The binder covers a mostly helical surface of a bacterial fatty acid metabolism regulator protein. A glycine, a leucine and two tyrosines lie along one helix, bordered by charged side chains, a loop bearing two threonines and a second loop from farther along the chain.

Target sequence: MSPELNRARTQDQKLFRRQQILDAAQAHFKDVGYEAFSMANLAKLSGVAKGTLYLYFTTREEVFLALYGQSLVRWSEAFISGLPAAMHDRDYCQRLHSTAMADEGFVPLIVRLEHIIEHNVSFARLIESKRLFAKRLGHVAEASATVLGLTQTQAQALVKAMGVLLVGVSGADQGPNLQGESVPHDVQEFIDGFASEKLFVTNACFIIRGIRADDGSTA

The starting design is an 87-residue minibinder that meets this surface with its second, third and fourth helices.

Starting sequence: MNLDGLGRNEALEAIVERLAEIPDEDSISEMFDEFIKALELEDMDDDIAFKLFYKFLKEEGVAEEYAEEYEEYIEQVDDEYEELMRR

Computed backbone of the complex, before any changes:
């Protein structure tokens, strides 16, 4: 086989191998979650030697960064797909929350993104990822402007605020699982007040109202 | 390639020779395993062991396309590498 054919085949094999690893990583993450995710098990599930895995992803966090990028793409597409010409604020907020929760990796990864994941990746991978994030959030902001009747500047502010809120309310889900315990009624009412969907949708609606009121676009 | 019968320095030289000739993914992965054996790193965290291996590749000037790509990672192990190679 000629050197030229070998090189082209090798580059195609690298792209295919990288995606093979990411597909296995997605399945591994779904099965065991963030804390139990193992590079050793990923290598086994991918059908590659550990040394080969580290040529593609030098740290566990590089794998998570790539998985988050895939989750963001899937979320943004699910959110945008089939949007009506206009939405009431509450329906918008419910859609944003429900599409975010439907992707099994999106929330677990975003809550760890800046705090943990981005601290353990190369600068080049970080910049590449931030560009992807900016592009996808830009598409969501454009769609949001249309369906809510906002300016582009308002929609960009909204999308940023929704991301912050989503991370914040997801922390409220971190409490111990009390299913099967005898919880006093008053304590249960307190816990229920932190139900993440209601907390998100209520506060997201307040944010939209605030953004509309702060339009101040009269120069 | 089986390097089991070699002393440490001879095994490391064989790794360099192999990767000077054939720096493809399979060879690098195979030589990583040989690097682990030669330096007795079986109990080391694999992330750290691989960074040491990248540092080795850079210092020996083999498979440079991989070593340059990950330079900031290998800087994290400079002290460990110096100690390891002094042995």
């Amino acid at each position: 086989m000629s050197p030229e054919l070998n090189r082209a085949r090798t580059q195609d094999q690298k792209l295919f191998r990288r995606q093979q690893i990411l597909d296995a990583a997605q399945a591994h993450f779904k099965d065991v979650g963030y804390e139990a995710f193992s590079m050793a098990n990923l290598a086994k599930l991918s059908g590659v030697a550990k040394g080969t895995l580290y040529l593609y992803f030098t740290t566990r966090e590089e794998v998570f960064l790539a998985l988050y990028g895939q989750s963001l793409v899937r979320w943004s597409e699910a959110f945008i797909s089939g949007l009506p010409a206009a939405m009431h604020d509450r329906d918008y907020c419910q859609r944003l929350h429900s599409t975010a929760m439907a992707d099994e990796g999106f929330v677990p990864l975003i809550v760890r993104l800046e705090h943990i994941i981005e601290h353990n990746v190369s600068f080049a991978r970080l910049i590449e990822s931030k560009r992807l994030f900016a592009k996808r959030l830009g598409h969501v902001a454009e769609a949001s402007a249309t369906v809510l009747g906002l300016t582009q500047t308002q929609a960009q502010a909204l999308v940023k605020a929704m991301g912050v809120l989503l991370v914040g309310v997801s922390g409220a889900d971190q409490g111990p699982n009390l299913q099967g315990e005898s919880v006093p009624h008053d304590v249960q009412e307190f816990i229920d007040g932190f139900a993440s969907e209601k907390l998100f949708v209520t506060n997201a609606c307040f944010i939209i109202r605030g953004i509309r009121a702060d339009d101040g676009s009269t120069a | 390639m089986n390097l089991d019968g070699l002393g440490r320095n001879e095994a490391l030289e064989a790794i360099v020779e192999r990767l000077a000739e054939i720096p493809d993914e399979d060879s690098i992965s195979e030589m990583f395993d040989e690097f682990i054996k030669a330096l007795e790193l079986e109990d080391m965290d694999d992330d750290i062991a691989f960074k040491l291996f990248y540092k080795f590749l850079k210092e020996e000037g083999v498979a440079e396309e991989y070593a340059e790509e990950y330079e900031e990672y290998i800087e994290q192990v400079d002290d460990e590498y110096e100690e390891l190679m002094r042995r």

All structures and binding outcomes here are computed predictions, and none has been measured experimentally. Each variant is made from the best design so far, called the reference, and compared with it.

Problem: What does F50I, in the binder's third helix, do to binding?

Solution: It is predicted to weaken binding. In the reference, binder F50 rests against target G51, Y54 and L55. The variant cannot be placed reliably on the target, so its contacts are unknown, but a shorter, branched side chain probably covers this patch less well than a ring.

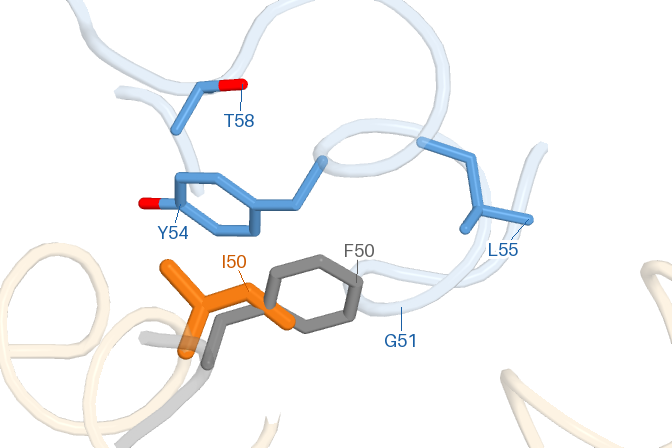
F50I beside target G51, Y54, L55 and T58, with the old side chain gray, the new one orange and target residues blue. Only one of the repeated predictions is pictured each time, with dashes for its possible hydrogen bonds; the discussion ignores those that don't recur across predictions.

Problem: How does Y73N, in the binder's fourth helix, compare?

Solution: The variant ranks worse. Binder Y73 lies against target T58, T59, E62, V121 and S122, with hydrogen bonds to E62 and the S122 backbone. No dependable arrangement emerges with asparagine, which can form hydrogen bonds but is likely too small to span both loops.

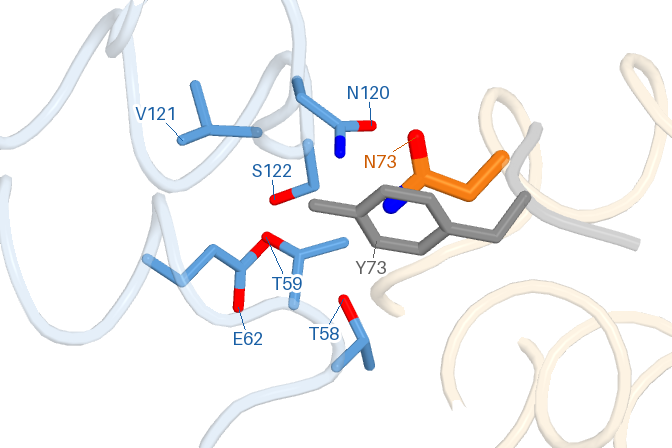
Y73N with target T58, T59, E62, V121 and S122.

Problem: What happens when Y66F and Y73T are combined in that helix?

Solution: The pair is expected to reduce affinity. Binder Y66 touches target L55 in the reference, while the variant's position is uncertain. Losing the ring at 73 is again a plausible cause, though its effect cannot be separated from losing the hydroxyl at 66.

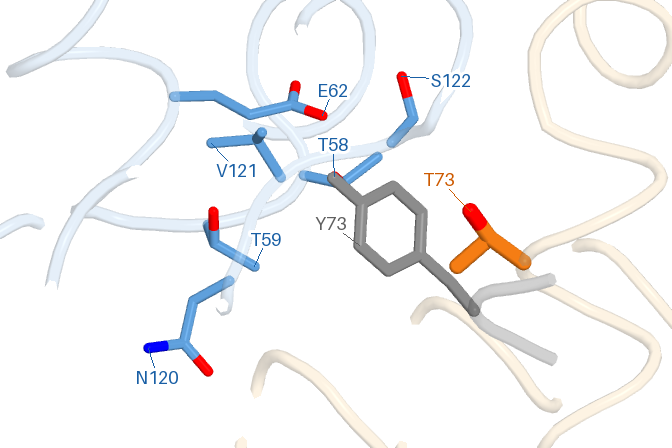
Y73T among target T58, T59, E62, V121 and S122.

Problem: How does the binder fare with S29D in its second helix and E72D in its fourth?

Solution: It ranks far worse. Binder S29 sits against target G51 and hydrogen-bonds to the T52 backbone, while binder E72 touches target S122 and bonds to the F123 backbone. The variant has no trustworthy placement. A charge may be hard to accommodate so near the target's helix, but either replacement could be responsible.

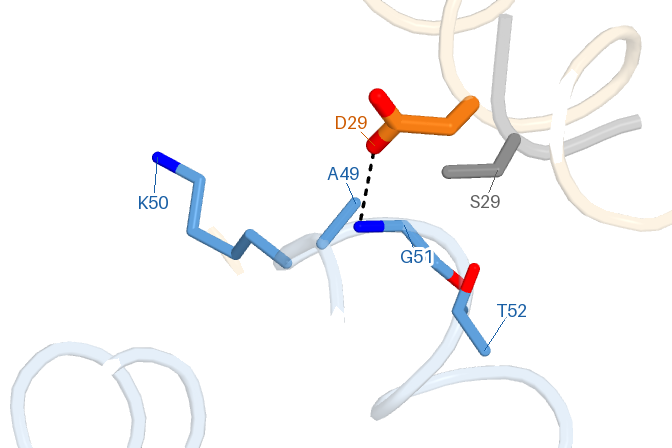
S29D near target A49, K50, G51 and T52.

Problem: What is the effect of S29Y alone?

Solution: It is predicted to weaken binding greatly. The model cannot settle on a position for this variant. Target G51 has no side chain and lets the binder's helix approach closely, so a tyrosine probably lacks room where serine fits and reaches the backbone.

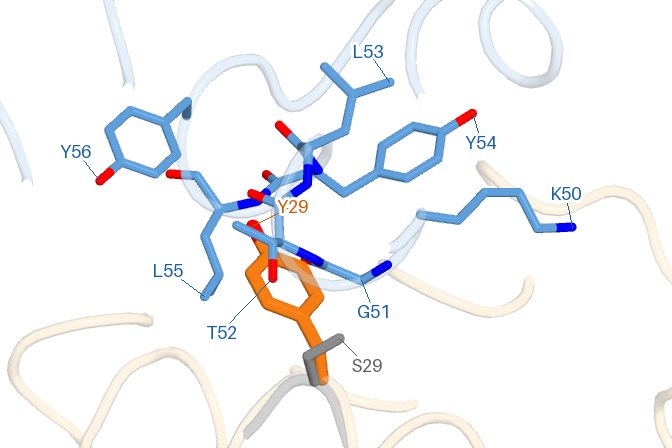
S29Y, with the variant laid onto the reference pose, beside target K50 through Y56.

Problem: Does Y73F, which removes only a hydroxyl, change the ranking?

Solution: The ranking stays about the same, and the starting design remains the reference. Binder F73 still meets target T58, T59, V121 and S122, but loses the E62 contact and both hydrogen bonds. Elsewhere, binder F50 leaves target L55, and binder Y70 moves its backbone bond from target L55 to Y54. Set beside Y73N, this suggests that the ring matters more than the hydroxyl.

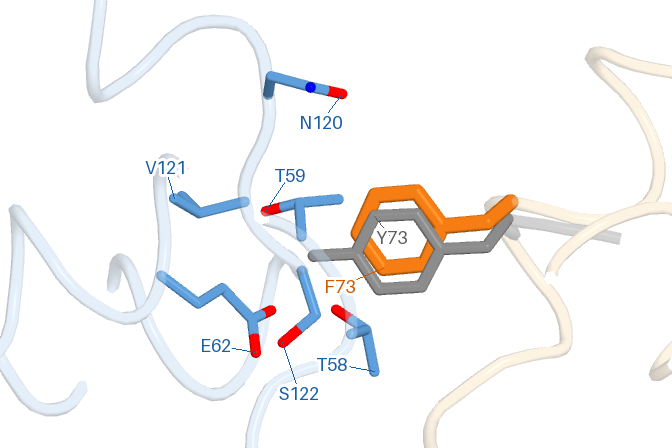
Y73F with target T58, T59, E62, V121 and S122.

Problem: What follows from Y70K in the binder's fourth helix?

Solution: It is expected to enhance affinity, and the variant becomes the reference. Binder Y70 touches target T58 and hydrogen-bonds to the L55 backbone. Lysine keeps both interactions, also lies along L55 and adds a hydrogen bond to T58. Its flexible chain seems suited to passing a hydrophobic side chain while bringing an amine to nearby oxygens.

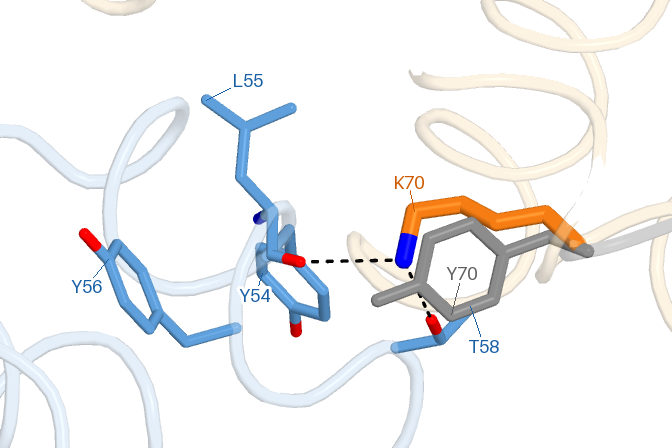
Y70K beside target Y54, L55, Y56 and T58.

Problem: How does the neighbouring replacement E69W rank?

Solution: It ranks worse and is dropped. Neither side chain at binder position 69 holds a consistent contact with the target, yet the binder shifts. Its F32 gains target K50 and Y54, and its D46 gains target A40. Meanwhile binder E25 no longer rests against target Y56, binder Y54 leaves target L55, and binder K70 loses its backbone bond. The cost appears indirect, and the contacts do not show why the shift occurs.

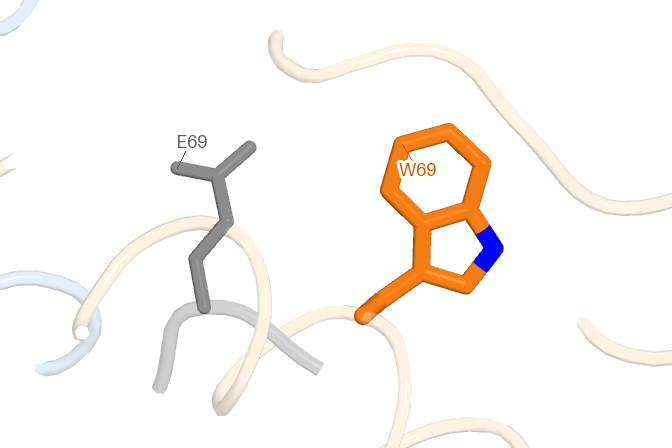
E69W, with the old binder laid onto the new pose and no target residue near enough to draw.

Problem: What does D47S do in the binder's third helix?

Solution: This replacement is predicted to strengthen binding and is carried forward. In the reference, binder D47 hydrogen-bonds to target Y54 and the R60 backbone, but sits near the negative charge of target E61. Serine gives up those bonds, stays against Y54 and bonds to the target's T58 backbone. Binder S29 gains a bond to the target's G51 backbone, and binder F32 and K51 reach target K50 and T58, respectively. Reduced repulsion, a better local fit or both may contribute.

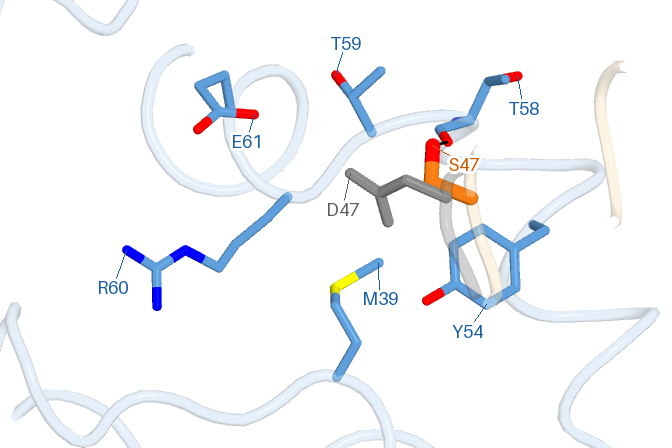
D47S with target Y54, T58, T59, R60 and E61.

Problem: How do D46Q and S47E perform together in the same helix?

Solution: They rank better, and both enter the reference. Binder Q46 stays against target K50 and Y54, exchanging aspartate's salt bridge to K50 for a hydrogen bond. Binder E47 keeps target Y54, adds T59 and bonds to the backbone of R60 instead of T58. Binder S29 loses its bond to target G51, and binder K70 eases away from target L55. A negative charge is back near target E61, so avoiding it is not essential. Longer side chains may reach their partners more comfortably, but neither replacement can be credited alone.

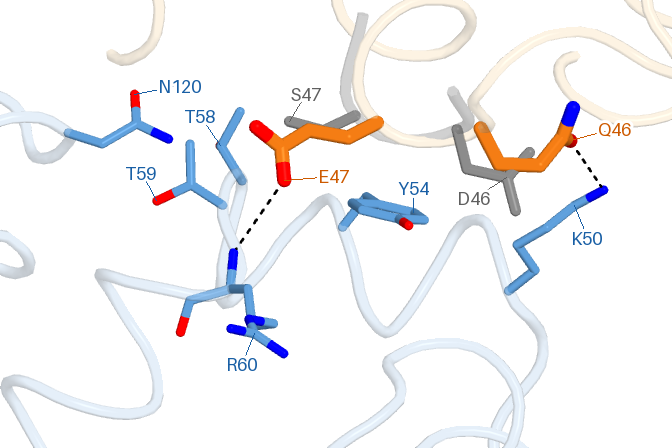
D46Q and S47E beside target K50, Y54, T59, R60 and N120.

Problem: What comes of Y54M, at the binder's own position 54 in its third helix?

Solution: Methionine is expected to enhance affinity, making this variant the reference. The tyrosine touches target L55, whereas methionine makes no lasting contact with the target. The contacts do not explain the gain.

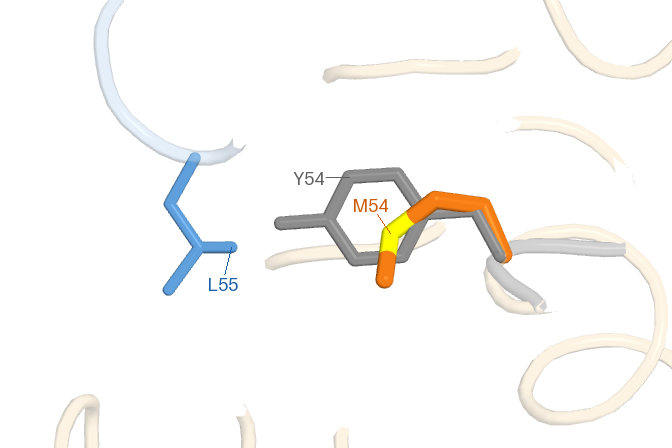
Binder replacement Y54M with target L55.

Problem: Where does a variant with S29M and Q46I rank?

Solution: It ranks far worse. Binder M29 touches target G51, T52 and L55 but lacks serine's hydrogen bonds to the T52 backbone and side chain. Binder I46 remains against target K50 and Y54 without bonding to K50. Binder I28 and F32 also lose target L55 and K50, respectively. Lost polar bonds and crowding may both matter, with each replacement's share unresolved.

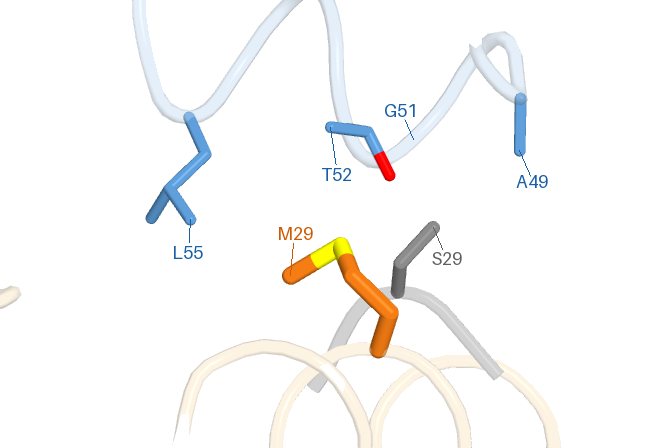
S29M near target A49, G51, T52 and L55.

Problem: What does S29L do by itself?

Solution: Leucine is predicted to weaken binding sharply. It touches target G51 and T52 but cannot make serine's hydrogen bonds. Binder I28 and F32 lose the same contacts as in the previous variant, and binder Q46 loses its bond to target K50. Every larger residue tried at 29, alone or paired, accompanies a large drop, which suggests a tight site suited to a small hydroxyl side chain.

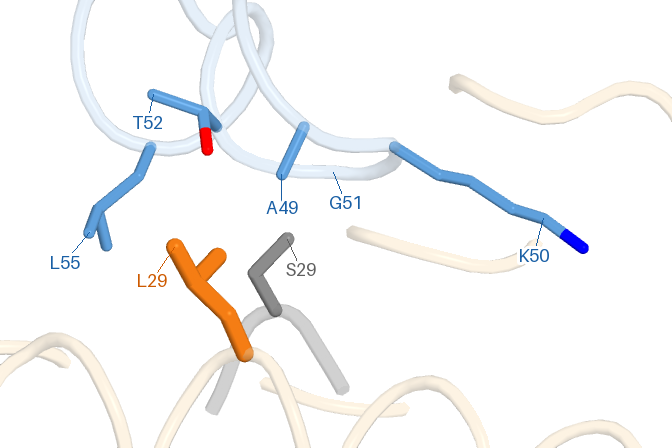
S29L beside target K50, G51, T52 and L55.

Problem: How does E25F, in the binder's second helix, affect affinity?

Solution: It is expected to reduce affinity. Phenylalanine lies against target L55 and Y56 as glutamate does, but cannot hydrogen-bond to Y56, and binder Y66 loses touch with target L55. The extra hydrophobic surface apparently fails to repay these losses.

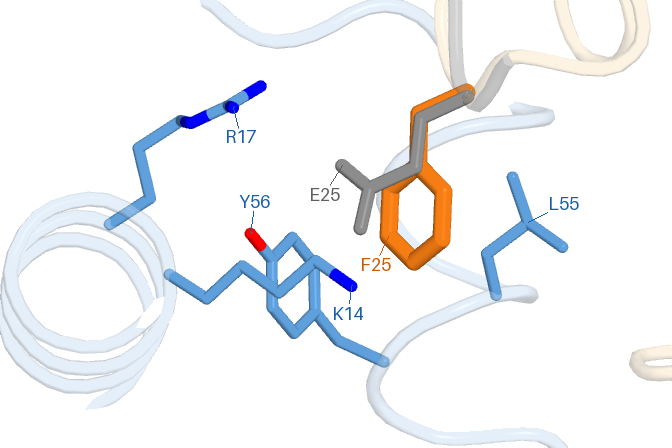
E25F with target K14, R17, L55 and Y56.

Problem: What happens with E72D on its own?

Solution: Predicted binding is essentially unchanged, and the reference keeps glutamate. Binder D72 no longer leans on target F123, but retains the bond to its backbone and the contact with S122. Either length seems adequate. This points to S29D as the likelier cause of the earlier pair's drop, although the reference has changed since then.

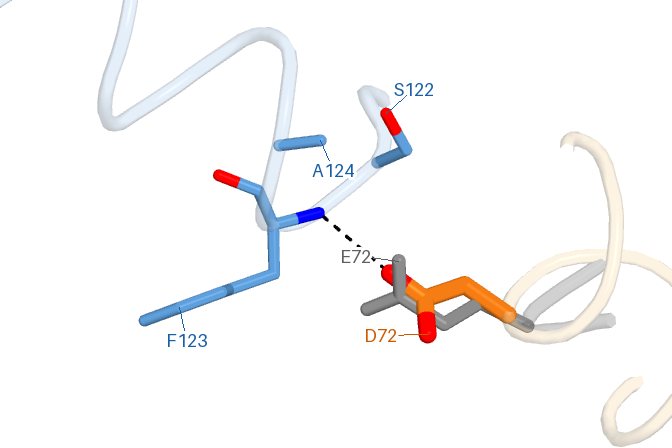
E72D beside target S122, F123 and A124.

The best design in the series is the reference reached with Y54M. It carries D46Q, D47E, Y54M and Y70K relative to the start, ranks far better than the start, and has a confidently predicted interface.

Final sequence: MNLDGLGRNEALEAIVERLAEIPDEDSISEMFDEFIKALELEDMDQEIAFKLFMKFLKEEGVAEEYAEEKEEYIEQVDDEYEELMRR

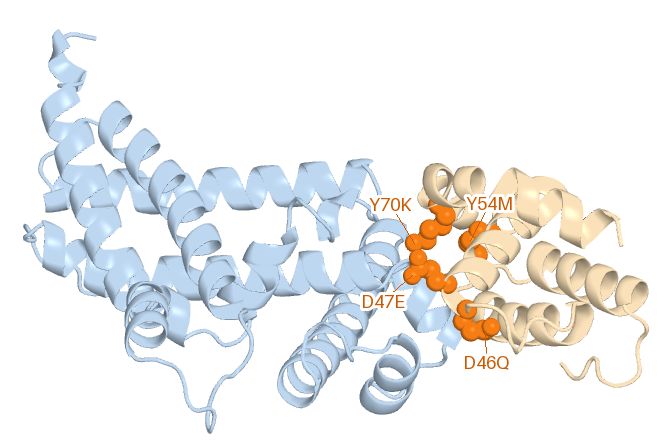
The whole final complex, with the target pale blue, the binder pale orange and side chains that differ from the start as orange spheres.

The predictions favor a binder that covers the target helix around G51, Y54 and L55 with hydrophobic side chains, here binder I28, F32, F50 and Y66, with phenylalanine preferred over isoleucine at 50. They also favor an aromatic ring at binder position 73, either tyrosine or phenylalanine, across the two target loops.

Around these, they favor polar binder residues that reach hydrogen-bond partners: a small serine at 29 for target T52, glutamate at 25 for target Y56, and lysine at 70 for target T58 and the L55 backbone. Binder Q46 and E47 are favored as a pair near target K50 and Y54, and either acidic residue serves at 72. Methionine outranks tyrosine at binder position 54 for reasons that remain unclear.

Above all, the predictions argue against enlarging binder position 29. They also disfavor removing the ring at 50 or 73, trading the hydrogen bond at 25 for a phenylalanine, and placing tryptophan at 69, where a residue without a steady contact can still shift the modelled interface.